Point mutations in a minibinder directed at bacterial thymidylate kinase

The starting design is a helical minibinder of 89 residues, which takes up no well-defined position when modelled with its target. That target is a bacterial thymidylate kinase, the enzyme that phosphorylates dTMP to dTDP. All complexes described here are computed, and the binding outcomes drawn from them are predictions rather than measurements.

Target sequence: MVASIKQNKQKNKGLFITIEGIEGVGKSTAIGFLQAYLQEKGKSFLVTREPGGTEIAEAIRKLLLAHYNETMTQEAELLLMFASRAQHIAQVIKPALKDNKLILCDRFTDASFAYQGAGRGMPEAFIAALEKWVQGDLKPNLTILLDAPAKLGAQRAKHRGVSADRIELEQIQFFERARGCYLVRAKAEPDRFQVIDATQSLVQVKTKLTEIIDSLLQ

Starting binder sequence: GDEEEERELEAEEERFADQLELARSIGLSRGQLFTVYQAGIESPSQALFLVRNLDATPEQKARAREAFERLFGDDDSDDAREVRALLDR

Folding the sequences together gives this model.
Amino acid sequence: MVASIKQNKQKNKGLFITIEGIEGVGKSTAIGFLQAYLQEKGKSFLVTREPGGTEIAEAIRKLLLAHYNETMTQEAELLLMFASRAQHIAQVIKPALKDNKLILCDRFTDASFAYQGAGRGMPEAFIAALEKWVQGDLKPNLTILLDAPAKLGAQRAKHRGVSADRIELEQIQFFERARGCYLVRAKAEPDRFQVIDATQSLVQVKTKLTEIIDSLLQ
Amino acid sequence: GDEEEERELEAEEERFADQLELARSIGLSRGQLFTVYQAGIESPSQALFLVRNLDATPEQKARAREAFERLFGDDDSDDAREVRALLDR
């Protein structure tokens, strides 16, 4: 995992780090911890997220979330995600890397494979073509994947005391497909991915995050 | 310490559950729900885009209203006030 980073290691070189995981795995908490830890270490860094991160990209995020009397096609959704990504790369990610900053990015192209691909059923080949076109040679130096089984049904069951309804089951199935895709991608790119078992205690997750960051910053 | 860290994790889980309740209660299409699963509802401005053209039952609006207050109860922005007005009608 860290070997490819060590080969490119230079003092003050920018690092592009992405944080991935399905909802409910503690991703926001992990990002908050990493922010505090990097601040304590005195690192020059920024935190950003997708879709969003620029004026145009935030407008695209709004288009994706708005209610319409028509149905947005899967193709339109995917293209808007990548349009947001193109703006974000050009206006935030590449400039920050040129300025030797560390970037913590809440989701990136792995999420498109997980959610639009495995989750929604779009062919991976189309996502890969957009990835190549929009990103060129740009890749995260490290992707931290927080992994845990989907928990949406547990929240509802706690309040209802009965089995999950059809909508809750569909949510769990969607998140499990996305999770499965993340795990397949992590296995295919072990040097880029660090998978953290998010079912562990928060102390254990934070300890692992610290170890990962310390290894990168050496 | 540990109690503060447990509260942070619990709050994250509760916010996610409330975002899903807001989205589900207002009857979004399956495609819109998938987008919420990926991007989330992080502000009253984003919630406003979801509810502005909504054709929902009073029961759906009431549940959405409760979820909105759990997410954004301390927010007094123009967008938050508009969301409340739309869900109360």

Each mutant is made from, and compared with, the parent sequence, meaning the best design up to that point. Mutations always refer to binder residues.

(1) E12F replaces a glutamate in helix 1 with phenylalanine. The glutamate has no assignable partners, since the placement of the parent is uncertain. In this mutant, predicted recognition of the target is poorer. The binder still finds no settled position, so the contacts offer no explanation, and the mutation is dropped.

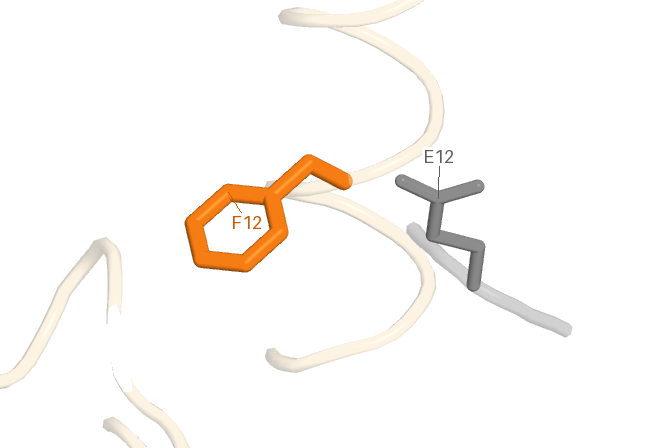
E12F, with the old binder laid onto the new pose, the old side chain in gray and the new in orange; target residues, blue in close-ups, are here too distant to be drawn. The close-ups each come from a single predicted structure, whose polar contacts are dashed; the discussion ignores those that don't recur across predictions.

(2) F34R exchanges an aromatic residue of helix 2, likewise without defined partners, for a positively charged one. What follows for binding is a predicted impairment. The complex remains too uncertain to supply a structural reason, and F34 is retained.

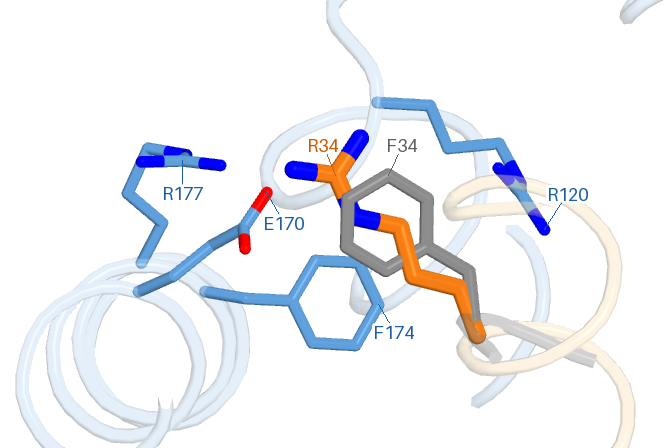
F34R, shown with target residues R120, E170, F174 and R177.

(3) F49V puts a small, branched side chain in helix 3, in place of a phenylalanine whose contacts cannot be established. The computed affinity far exceeds that of the parent sequence. The binder now adopts a definite pose, in which V49 rests against target K62, L65 and A66 and forms a main-chain hydrogen bond with the backbone of target H67. Such a bond requires a close approach of the chains, which valine probably allows and the bulkier ring obstructed. F49V is carried forward.

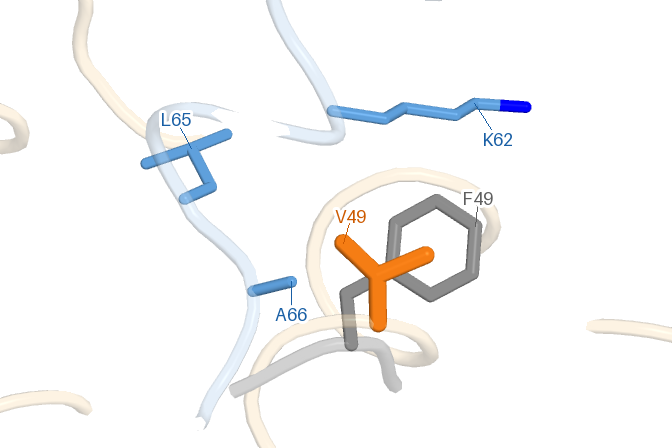
F49V beside target residues K62, L65 and A66.

(4) F49V being in place, F34L substitutes leucine for the helix 2 phenylalanine, which lies against target R120 and F174. The model indicates greatly impaired binding. The mutant can no longer be placed reliably on the target. A flat aromatic ring may suit the neighbouring arginine and phenylalanine in a way that leucine cannot, an inference also consistent with the earlier result for arginine. The parent sequence keeps F34.

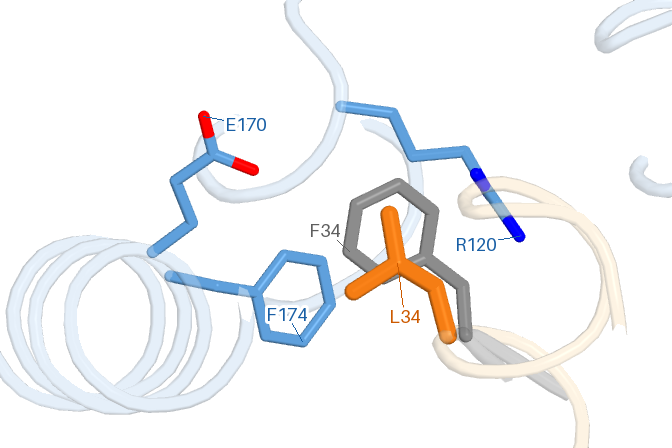
F34L, shown with target residues R120, E170 and F174.

(5) Q46E converts a helix 3 glutamine, in contact with target L65, into an acid of nearly the same shape. With this mutation in place, the binder is expected to bind the target far better. E46 forms salt bridges with target R49 and R61 and lies against R61 and L65. Pairing with these arginines apparently outweighs both the nearby negative charge of target E58 and several losses elsewhere: binder T35 leaves target L65, binder A39 leaves target P51, and binder E42 gives up its salt bridge to target R49. The parent sequence becomes Q46E+F49V.

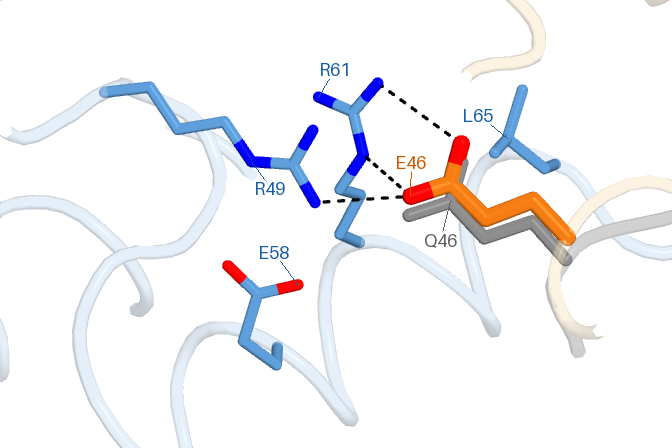
Q46E among target residues R49, E58, R61 and L65.

(6) R24E reverses a charge in helix 1. The arginine rests on target E168 and forms a salt bridge with it, hydrogen-bonds to target Q171, and sits near the like charge of target R160. Predicted recognition of the target is essentially intact in this mutant. E24 keeps the bond to Q171 and pairs with target R156. Elsewhere, binder L20 meets R156, binder R63 approaches R160, and binder S45 loses its hydrogen bond to target K62. The exchange of ionic partners may roughly balance, and the mutation is not adopted.

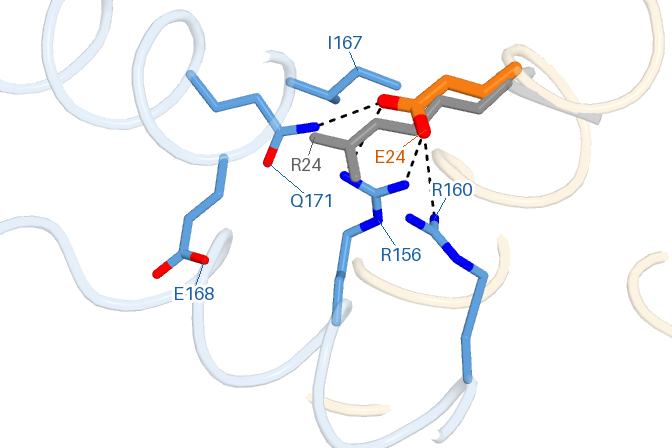
R24E with target residues R156, R160, I167, E168 and Q171.

(7) Q38F introduces an aromatic ring into helix 2, where the glutamine contacts target Y115 and hydrogen-bonds to target Q116 and, through its backbone, to target R107. The predicted consequence is a large impairment of binding. F38 preserves the Y115 and R107 interactions and reaches target E77 and M81, while binder L9, T35 and E42 also gain packing, but the bond to Q116 is gone. The site probably needs a polar partner, and a ring beside the charged E77 seems a poor substitute despite the added contact. Q38 stays.

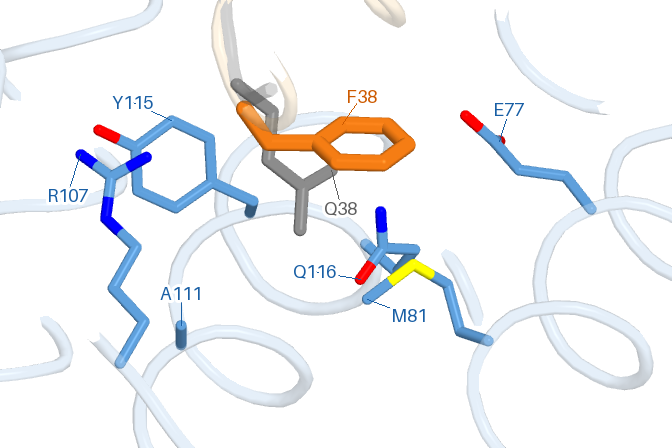
Q38F surrounded by target residues E77, M81, R107, A111, Y115 and Q116.

(8) E42F places phenylalanine in a binder loop, at a glutamate that only grazes target R49 and R61. The modelled affinity trails that of the parent sequence. F42 makes no more than glancing contact with target E23, R49 and R61. The mutation may remove a useful longer-range attraction to the arginines without burying the ring in return, and it is discarded.

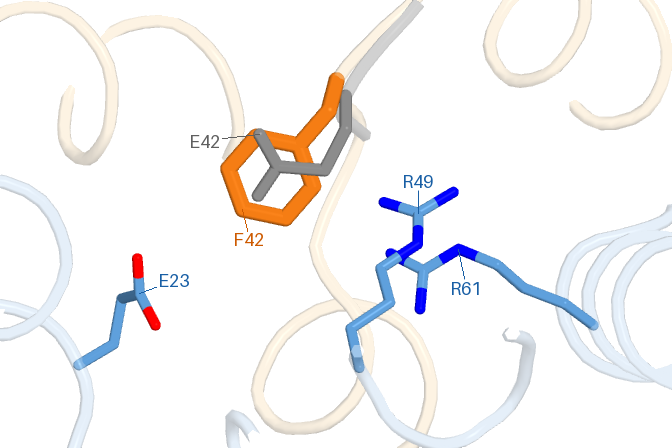
E42F near target residues E23, R49 and R61.

(9) R24K keeps the positive charge but shortens the helix 1 side chain that engages target E168 and Q171. The model indicates essentially unaltered binding. K24 holds the hydrogen bond to Q171 but not the salt bridge to E168. In addition, binder T35 regains target L65, binder R30 nears the like charge of target R166, and binder E5 loses its packing against target K206. The E168 bridge thus appears to contribute little on balance. The parent sequence is unchanged.

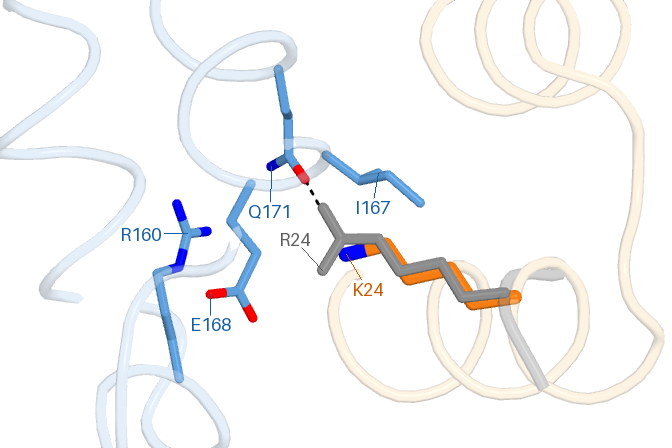
R24K with target residues R160, I167, E168 and Q171.

(10) E8Q neutralises a helix 1 glutamate that lies just within reach of target T29. The resulting binder is expected to bind about as well as its parent. Q8 is equally marginal to T29, which suggests that charge matters little at this edge of the interface. E8 is retained.

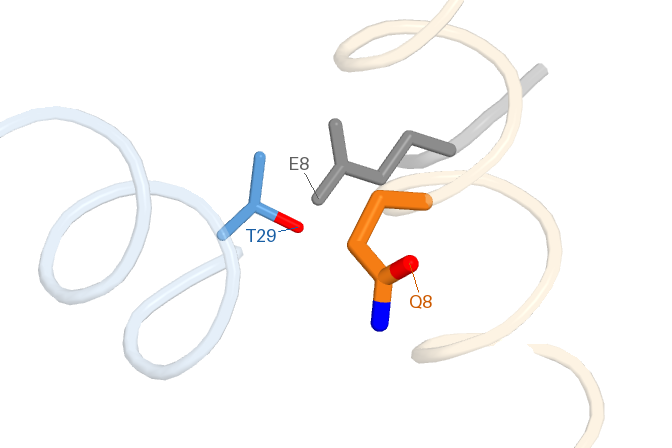
E8Q beside target residue T29.

(11) E5V alters a glutamate early in helix 1 that lies against target L202 and K206 and forms a salt bridge with the lysine. In this mutant, computed recognition of the target is about the same. V5 contacts only L202, while binder T35 and the backbone of binder G31 acquire hydrogen bonds to target R120. Either the salt bridge is worth little, as is common for exposed ion pairs, or the new bonds offset its loss. The mutation is not carried forward.

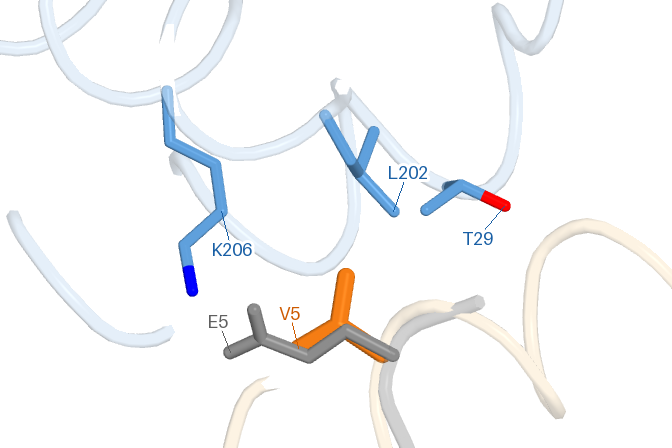
E5V with target residues T29, L202 and K206.

(12) A39D adds a carboxylate to a helix 2 alanine that touches target L65 and hydrogen-bonds through its backbone to target R61. What follows is a predicted weakening of binding. D39 keeps the backbone bond but contacts target P51 instead of L65. Binder G31 and T35 gain bonds to target R120, T35 meets L65, and binder R24 loses its packing against target E168. A likely cause is the cost of stripping water from a charge beside nonpolar residues, which R61 does not repay with a salt bridge. The parent sequence stands.

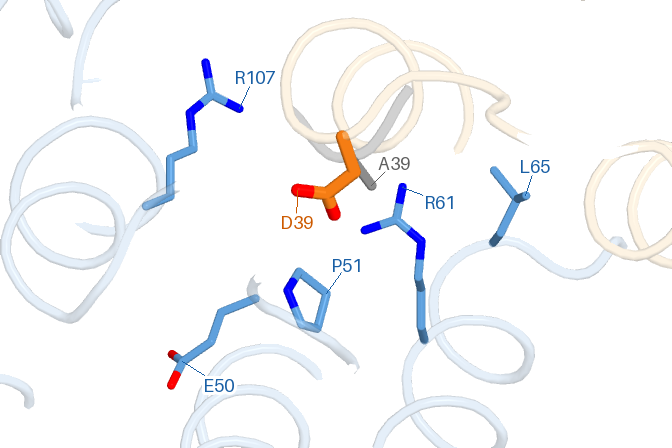
A39D among target residues E50, P51, R61, L65 and R107.

(13) A39L replaces the same alanine, with its contacts to target L65 and R61, by a larger aliphatic residue. The predicted affinity exceeds that of the parent sequence. L39 retains the backbone bond and nestles among target P51, R61, L64 and L65, apparently filling a largely hydrophobic space that alanine leaves open. The bonds from binder G31 and T35 to target R120 appear again, but as they also accompany E5V and A39D, they are unlikely to explain the gain alone. The parent sequence becomes A39L+Q46E+F49V.

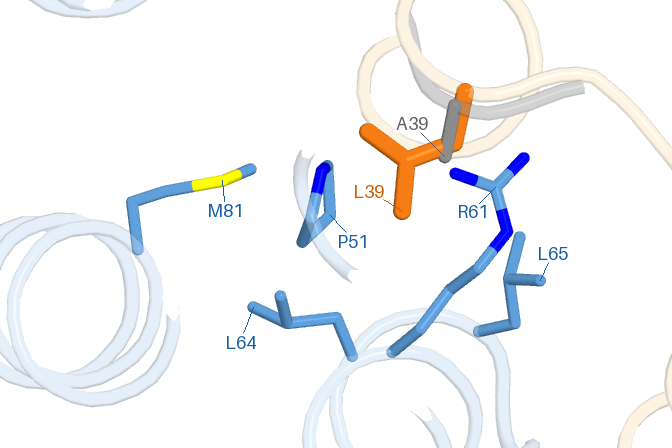
A39L among target residues P51, R61, L64, L65 and M81.

(14) R30K substitutes lysine for a helix 2 arginine that forms a salt bridge with target E170. Modelling shows no appreciable change in binding. K30 lies against E170 without a defined bridge, and its positive charge may preserve enough of the attraction. R30 remains in the parent sequence.

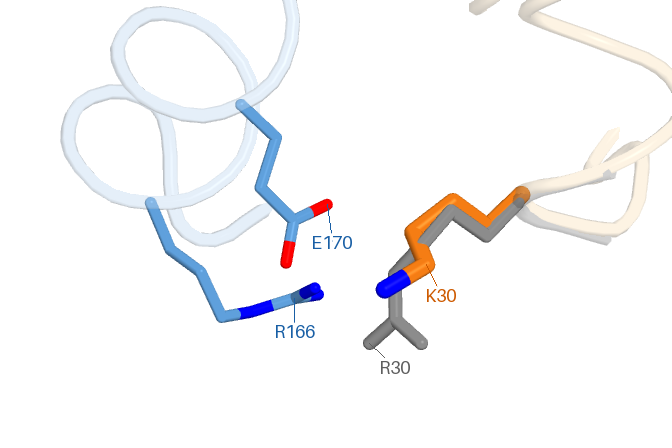
R30K with target residues R166 and E170.

(15) R70G removes the side chain of a helix 4 arginine that has no persistent contact with the target. With glycine in place, the binder is expected to bind much as before. G70 has no lasting partner either, which probably explains the indifference, although binder E8 now touches target L202 and binder I41 touches target L65. The mutation is not adopted.

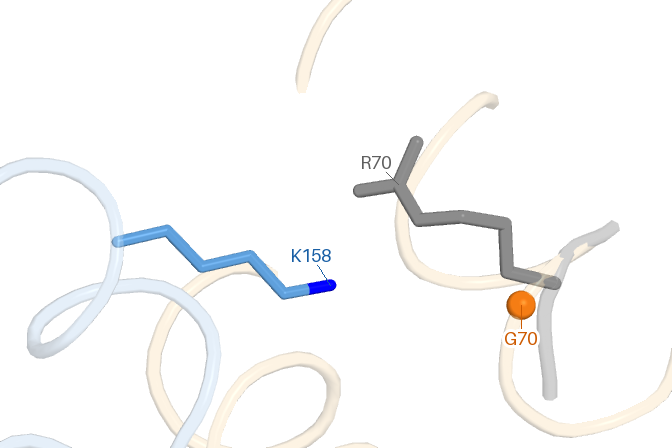
R70G, shown with target residue K158.

(16) R24A truncates the helix 1 arginine, which in the current parent forms salt bridges with target D165 and E168 and rests on target I167 and E168. Predicted recognition of the target is largely intact. A24 makes no sustained contact, and binder F16 loses its contact with target G24. Since glutamate, lysine and alanine all fare about as well as arginine, the interactions of position 24 seem dispensable. The parent sequence is kept.

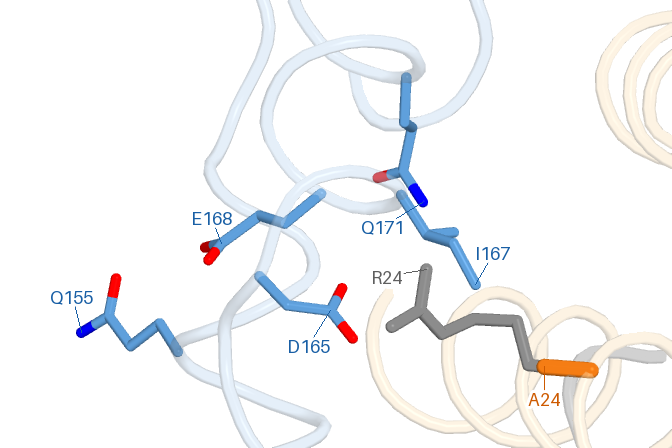
R24A with target residues Q155, D165, I167, E168 and Q171.

The best design of the series is A39L+Q46E+F49V, which has a confidently modelled interface and is predicted to bind far better than the starting design.

Final binder sequence: GDEEEERELEAEEERFADQLELARSIGLSRGQLFTVYQLGIESPSEALVLVRNLDATPEQKARAREAFERLFGDDDSDDAREVRALLDR

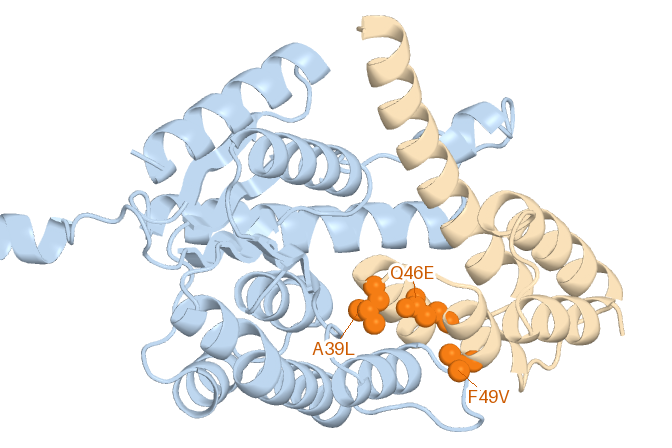
The whole final complex, with the target in pale blue, the binder in pale orange and the side chains that differ from the start as orange spheres.

The predictions favor an interface carried by helices 2 and 3 of the binder. On helix 3, they call for a compact hydrophobic residue at position 49, against target K62, L65 and A66, and a glutamate at position 46 to pair with target R49 and R61. On helix 2, they favor an aromatic ring at position 34 against target R120 and F174, a hydrogen-bonding glutamine at position 38 for target Q116, and a leucine-sized aliphatic residue at position 39 beside target P51, L64 and L65. Glutamate is also preferred to phenylalanine at binder positions 42 and 12. In the final complex, E12 hydrogen-bonds to the backbone of target K27, S28 and T29, a role that a phenyl ring could not fill.

The changes to avoid, on these predictions, are phenylalanine at binder positions 12, 38, 42 or 49, loss of the ring at position 34, and an acid at position 39. Binder positions 5, 8, 24, 30 and 70 tolerate the substitutions tried, even where a salt bridge is lost. Predicted affinity for this target therefore seems to depend less on accumulating contacts than on matching side-chain size, polarity and charge at the central positions.